Interviewer: A phenylalanine on one of the target's helices has several binder side chains gathered around it. What are the two proteins?

Designer: The target is an XRE family transcriptional regulator from Nitrospira, possibly just one domain, and its partner is an 84-residue minibinder. Every structure here is modelled, and every effect on binding is predicted from those models, not measured.

Interviewer: The target sequence is: MRKKGYEIGGRNVFEDLGLPNADEHVIKAQLVFKIETIMKRRHLTQREAAALFGVRQPDISNMLRGAFRQFSVERLLRFLVKLDHDVDIVVRPHRAKTYAAALHVS

The starting binder is: PSEEERILAALDELEAEFGDPDLPPAERVRRLLEDPDIRAIAEERQPEIVAAIDRGEPVDPEDLLDAMHFLLLKKAQRRVEAEQ

This is the structural model for those sequences.
Amino acid sequence: MRKKGYEIGGRNVFEDLGLPNADEHVIKAQLVFKIETIMKRRHLTQREAAALFGVRQPDISNMLRGAFRQFSVERLLRFLVKLDHDVDIVVRPHRAKTYAAALHVS
Amino acid sequence: PSEEERILAALDELEAEFGDPDLPPAERVRRLLEDPDIRAIAEERQPEIVAAIDRGEPVDPEDLLDAMHFLLLKKAQRRVEAEQ
């Protein structure tokens, strides 16, 4: 299995791609959703996840209740890697003319 | 498509419905709270946001946007679960 993760050198992915900041909140929510789904599947407690991610347990509690301002997209991507998930960043030409190009999580 | 893929697709639809950039974040959250299922989630997970919205008190827009997208995702998740 080939690993296609992208390591960010000195800037977050949003800045490197030049995408509007308005999408950051929705991207964070989608990444937190994936983290929560994996934690549930692996039966990880919030305390165990905090230890794995190198944060405090209250930080995980806040993340999972929708208070994730302190977590950058980069940090959330790193949490997914710590959960043994590969992260691929795929950039494609925008083909539609009726709406602007956007960032999304799949 | 997987359950996760269906949830993310439902989220895209909800973002289009509730993501009017001309509305202040507080108004967008207030409209979401009109859905009793969403309000129950918010009362459990974000009680300080619900209280502030109900009292008309200001909340940092960045916190409201995080809360809004979290609630939309939970609504999307419940929509997909109900289809099963």
């Amino acid at each position: 299995m080939r690993k296609k993760g992208y390591e960010i050198g000195g800037r977050n992915v949003f800045e490197d791609l030049g995408l509007p900041n308005a999408d950051e909140h929705v991207i964070k929510a989608q990444l937190v959703f994936k983290i929560e789904t994996i934690m549930k599947r692996r039966h990880l407690t919030q305390r165990e996840a905090a230890a794995l991610f190198g944060v405090r347990q209250p930080d995980i509690s806040n993340m999972l209740r929708g208070a994730f301002r302190q977590f950058s997209v980069e940090r959330l991507l790193r949490f997914l890697v710590k959960l043994d998930h590969d992260v691929d960043i795929v950039v494609r030409p925008h083909r539609a003319k009726t709406y602007a190009a956007a960032l999304h999580v799949s | 498509p997987s359950e996760e893929e269906r949830i993310l697709a439902a989220l895209d639809e909800l973002e289009a419905e509730f993501g009017d950039p001309d509305l202040p974040p507080a108004e967008r959250v207030r409209r979401l709270l009109e859905d009793p299922d969403i309000r129950a989630i918010a009362e459990e997970r974000q009680p300080e946001i619900v209280a502030a919205i109900d009292r008309g008190e200001p909340v940092d827009p960045e916190d409201l946007l995080d809360a809004m997208h979290f609630l939309l995702l939970k609504k999307a998740q419940r929509r997909v679960e109900a289809e099963q």

That phenylalanine is target F33. The first step replaces E with D at position 4 and I with K at position 7, in the binder's first helix. Is binding diminished?

Designer: Yes, greatly diminished, in the prediction. Both original residues lie against target F33, and E4 forms a salt bridge with target K34. The variant has no reliable placement. A shorter acid or a charge beside the ring could be responsible. The start remains the reference, our best design so far.

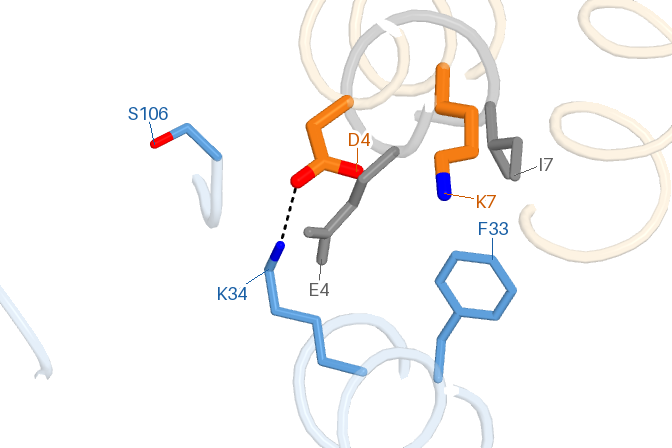
E to D at position 4 and I to K at position 7 near target F33, K34 and S106, with old side chains gray, new ones orange and target residues blue. Dashes in these pictures mark polar contacts in a single prediction; only those that persist from model to model count as bonds in the text.

Interviewer: Claim: with I to V at position 7, the variant and the reference bind about equally. True or false?

Designer: True, about equally, as modelled. Valine is one carbon smaller but still reaches target F33, apparently preserving enough hydrophobic contact. The reference keeps I7.

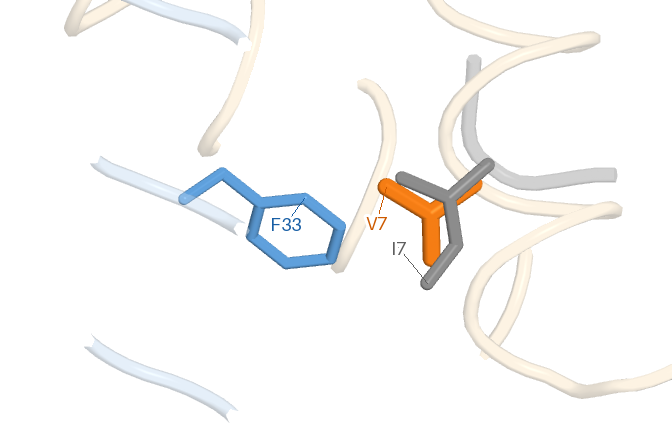
I to V at position 7, beside target F33.

Interviewer: With E to D at position 48 and D to I at position 66, does the variant bind more tightly?

Designer: No, predicted binding is far weaker. Binder E48, in helix 4, pairs with target R65. Binder D66, in helix 5, touches target F68 and hydrogen-bonds to target H25 and the backbone of target R69. An isoleucine side chain cannot make those bonds, but the variant's position is uncertain and neither replacement is isolated.

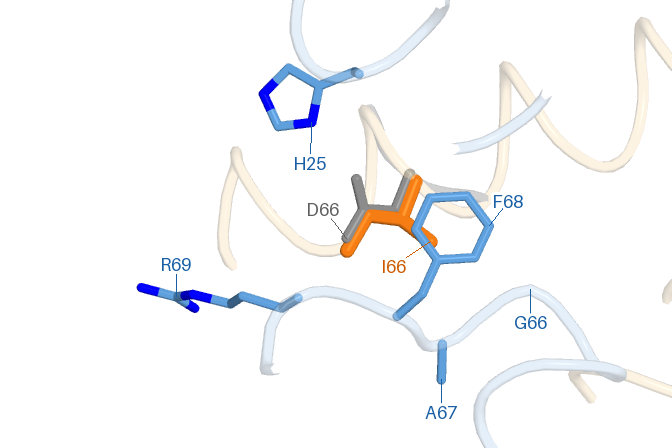
D to I at position 66, overlaid on the reference pose, with target H25, F68 and R69.

Interviewer: Would H to W at position 69, in helix 5, be a step backward?

Designer: No, a predicted step forward. Like histidine, tryptophan rests on target H25 and V26, and its larger ring plausibly covers them more fully. Binder L73 also gains contact with target Q30. This becomes the reference.

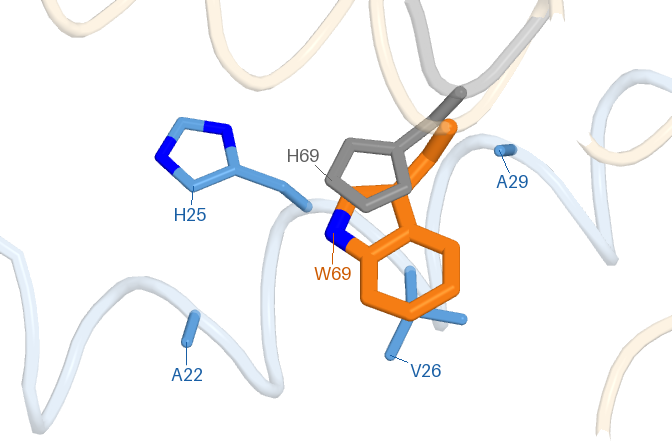
H to W at position 69, with target H25, V26 and A29.

Interviewer: Can you tell me whether binding gets worse or better with L to F at position 11 and R to K at position 45?

Designer: Better, the prediction says. In helix 1, F11 keeps leucine's contact with target Q30 and extends to target V26. In helix 3, K45 still lies along target R65 and bonds to it through the binder's backbone, though arginine's hydrogen bond to the target L64 backbone disappears. The added aromatic contact may explain the gain, but the replacements come together, and both enter the reference.

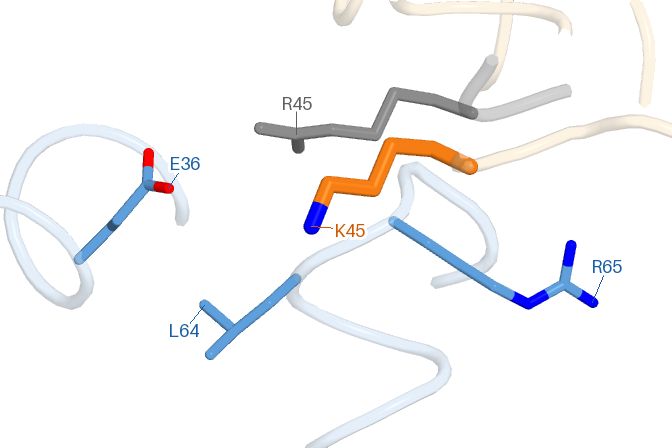
R to K at position 45, with target E36, L64 and R65.

Interviewer: Is binding worse or better with K to Y at position 45 and W to R at position 69?

Designer: Neither; computed binding is about unchanged. Binder Y45 keeps both interactions with target R65, and the new arginine still meets target H25 and V26. Both positions seem to accept quite different large side chains. The reference stays.

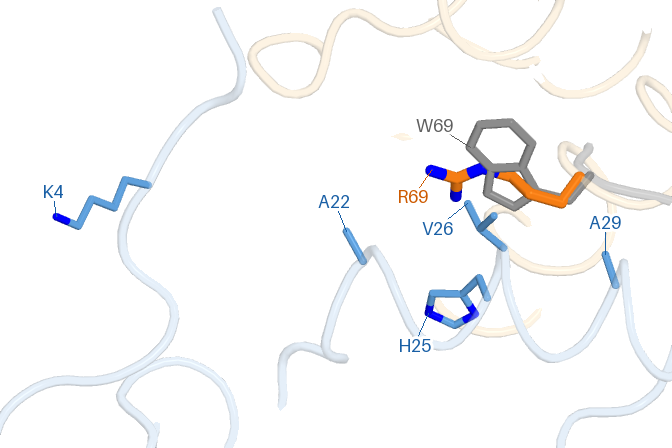
W to R at position 69, with target H25, V26 and A29.

Interviewer: Take K to D at position 45 and Q to E at position 46, in the adjoining loop. Is binding diminished?

Designer: Yes, predicted binding falls sharply. Binder D45 still touches target R65 but loses the backbone hydrogen bond. Binder Q46 donates a bond to that arginine's backbone, whereas E46 only grazes the area. The salt bridge from binder E48 goes too. Acids near an arginine sound attractive, but here they seem to upset specific bonds.

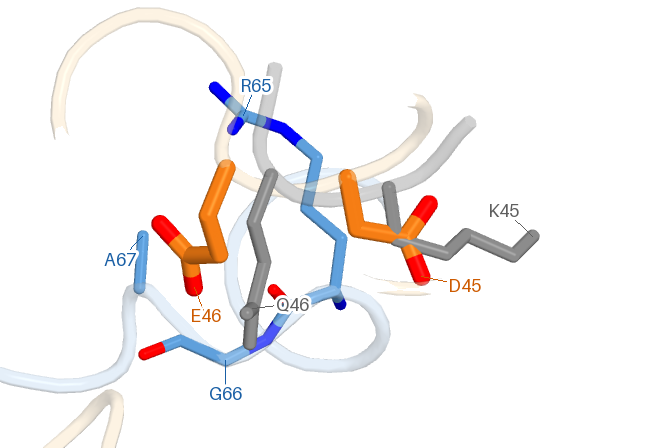
K to D at position 45 and Q to E at position 46, with target R65, G66 and A67.

Interviewer: Claim: W to Q at position 69 leaves binding about equal to the reference. True or false?

Designer: True, as predicted. Glutamine keeps contact with target H25 and V26 and adds A29. Binder D12 gains a hydrogen bond to target Q30, and binder E15 meets target V26, perhaps offsetting the lost ring. The reference retains W69.

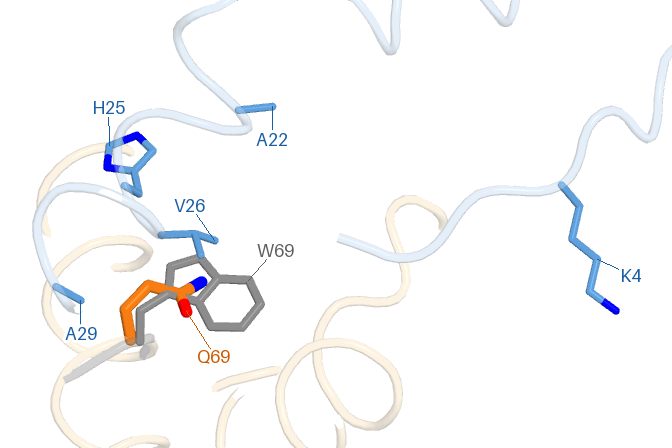
W to Q at position 69, with target H25, V26 and A29.

Interviewer: Does the variant with D to Q at position 60 and D to W at position 66 bind more tightly than the reference?

Designer: No, modelled binding is much weaker, and no dependable arrangement emerges. Binder D60, in a loop, forms a salt bridge with target R69, which neutral glutamine cannot do. Tryptophan puts bulk where binder D66 bonds to target H25 and the R69 backbone. Either change could be costly.

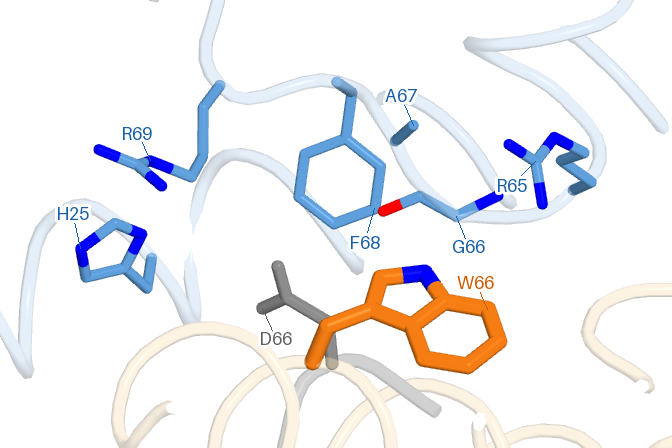
D to W at position 66, with target H25, F68 and R69.

Interviewer: Would E to M at position 48 with Q to L at position 77 set the binder back?

Designer: Yes, predicted binding worsens greatly. Binder E48 pairs with target R65, and Q77, in helix 5, leans on target F33. Neither replacement stays in contact with the target, and binder K45 loses its backbone bond to R65. The extra hydrophobicity apparently finds nothing to rest against.

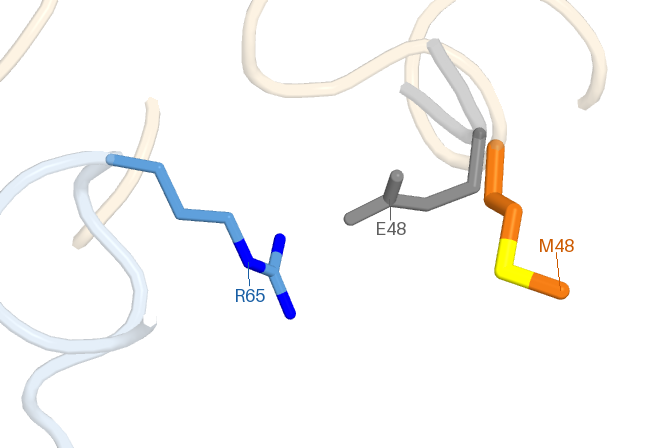
E to M at position 48, with target R65.

Interviewer: Can you tell me which way binding goes with E to L at position 62, in helix 5?

Designer: Worse, most likely, going by the prediction. Both side chains sit against target H25 and R69, so the contacts don't explain it. Losing a negative charge near that arginine is one possibility.

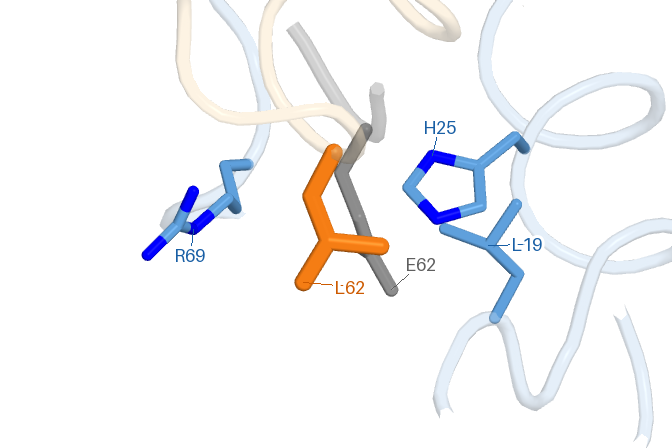
E to L at position 62, with target L19, H25 and R69.

Interviewer: Is binding worse or better with K to L at position 45 and W to D at position 69?

Designer: Far worse, as computed. Binder L45 keeps the backbone bond to target R65 but no longer nestles against it. Binder D69 still meets target H25 and V26, even adding a bond to the V26 backbone. Elsewhere, binder F70 gains target F68, while binder E62 loses target H25. These mixed changes don't clearly account for so large a drop.

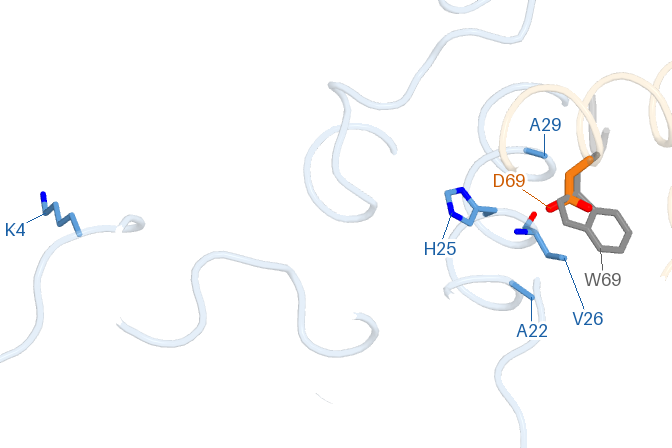
W to D at position 69, with target H25, V26 and A29.

Interviewer: Is binding diminished with L to F at position 8 and W to Q at position 69?

Designer: No, it is predicted to be enhanced. In helix 1, F8 keeps leucine's contacts with target Q30 and F33 and adds K34, which binder E4 now also lies against. Binder Q69 stays on target H25 and V26. Since that glutamine alone makes little difference, the broader ring at position 8 probably supplies the gain. Both join the reference.

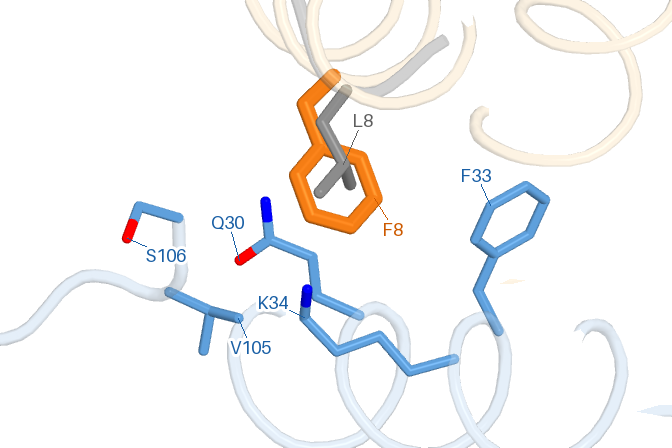
L to F at position 8, with target Q30, F33 and K34.

Interviewer: Claim: I to L at position 7 with Q to M at position 69 binds about as well as the reference. True or false?

Designer: False; the variant is expected to bind worse. Binder L7 still touches target F33, and M69 adds target A29 to H25 and V26. However, binder L73 loses target Q30 and F33, suggesting that the pair disturbs a neighbor's fit.

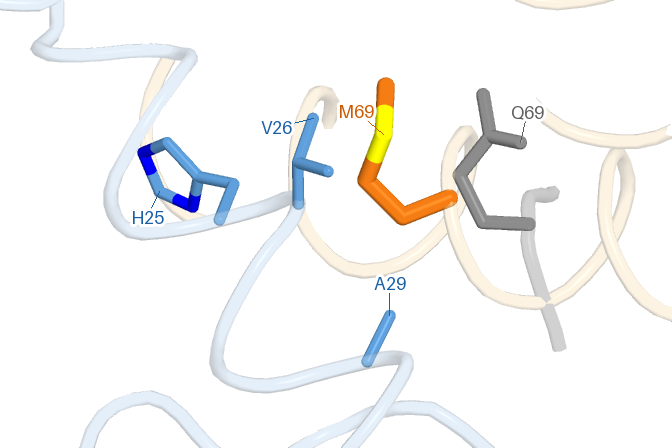
Q to M at position 69, with target H25, V26 and A29.

Interviewer: With F to Y at position 8 and L to A at position 73, is binding tighter?

Designer: No, it is far weaker in the model. Binder Y8 keeps the ring's contacts, reaches target V105 and bonds to the target Q30 backbone, though binder E4 stops resting on target K34. In helix 5, L73 covers target A29, Q30 and F33, whereas alanine only brushes F33. That lost bulk is the likelier cause, but it is not isolated.

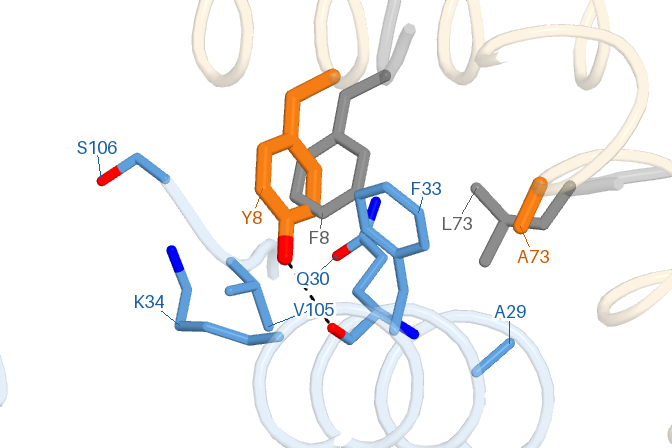
F to Y at position 8 and L to A at position 73, with target A29, Q30, F33, K34 and V105.

Interviewer: Would D to E at position 60 with F to L at position 70 be a step backward?

Designer: Yes, expected binding worsens. Despite keeping the charge, binder E60 loses the salt bridge and hardly meets target R69. In helix 5, L70 retains phenylalanine's contacts with target R65 and G66, but binder K45 loses its backbone bond. Side-chain length and shape may matter as well as charge.

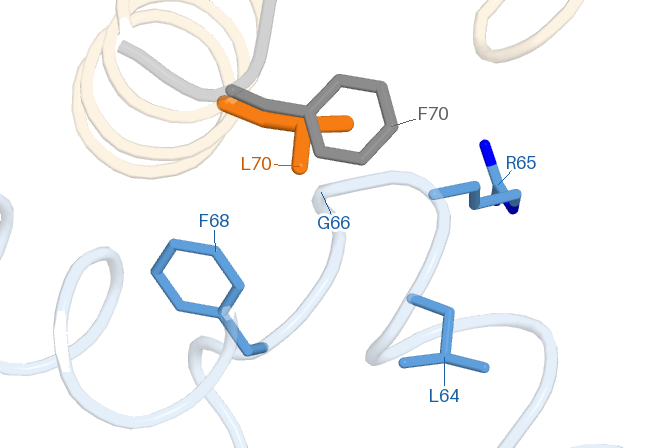
F to L at position 70, with target L64, R65, G66 and F68.

Interviewer: Which design comes out best overall?

Designer: The one carrying L to F at positions 8 and 11, R to K at position 45, and H to Q, by way of W, at position 69. Its predicted binding is far better than the start's, and its interface is modelled with confidence.

Its sequence is: PSEEERIFAAFDELEAEFGDPDLPPAERVRRLLEDPDIRAIAEEKQPEIVAAIDRGEPVDPEDLLDAMQFLLLKKAQRRVEAEQ

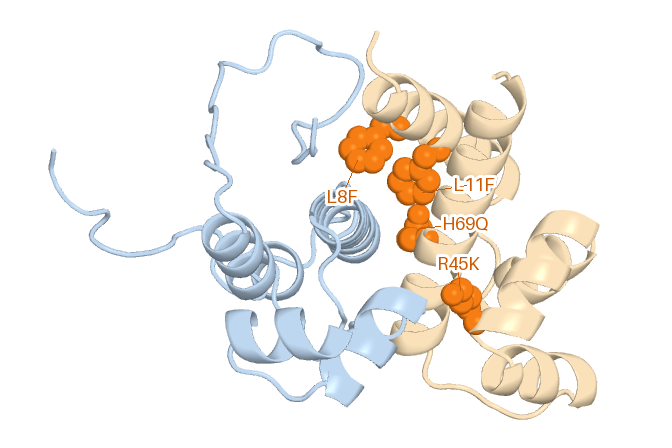
The whole final complex, with the target pale blue, the binder pale orange and side chains that differ from the start as orange spheres.

Interviewer: What does this target want from a binder?

Designer: The predictions favor hydrophobic cover along the target helix from V26 to K34, supplied by binder F8 and F11, isoleucine or valine at position 7, and leucine at 73. Around target H25, R65 and R69, they favor well-placed polar groups: binder Q46 and the acids E48, D60, E62 and D66. Binder position 45 accommodates lysine, arginine or tyrosine, and position 69 tryptophan, glutamine or arginine.

They disfavor stripping those acids, putting hydrophobic bulk at binder position 66, placing acids at 45 and 46, charging position 7 or shrinking 73. Most of those warnings come from paired replacements, so they apply more firmly to the combinations than to any one residue.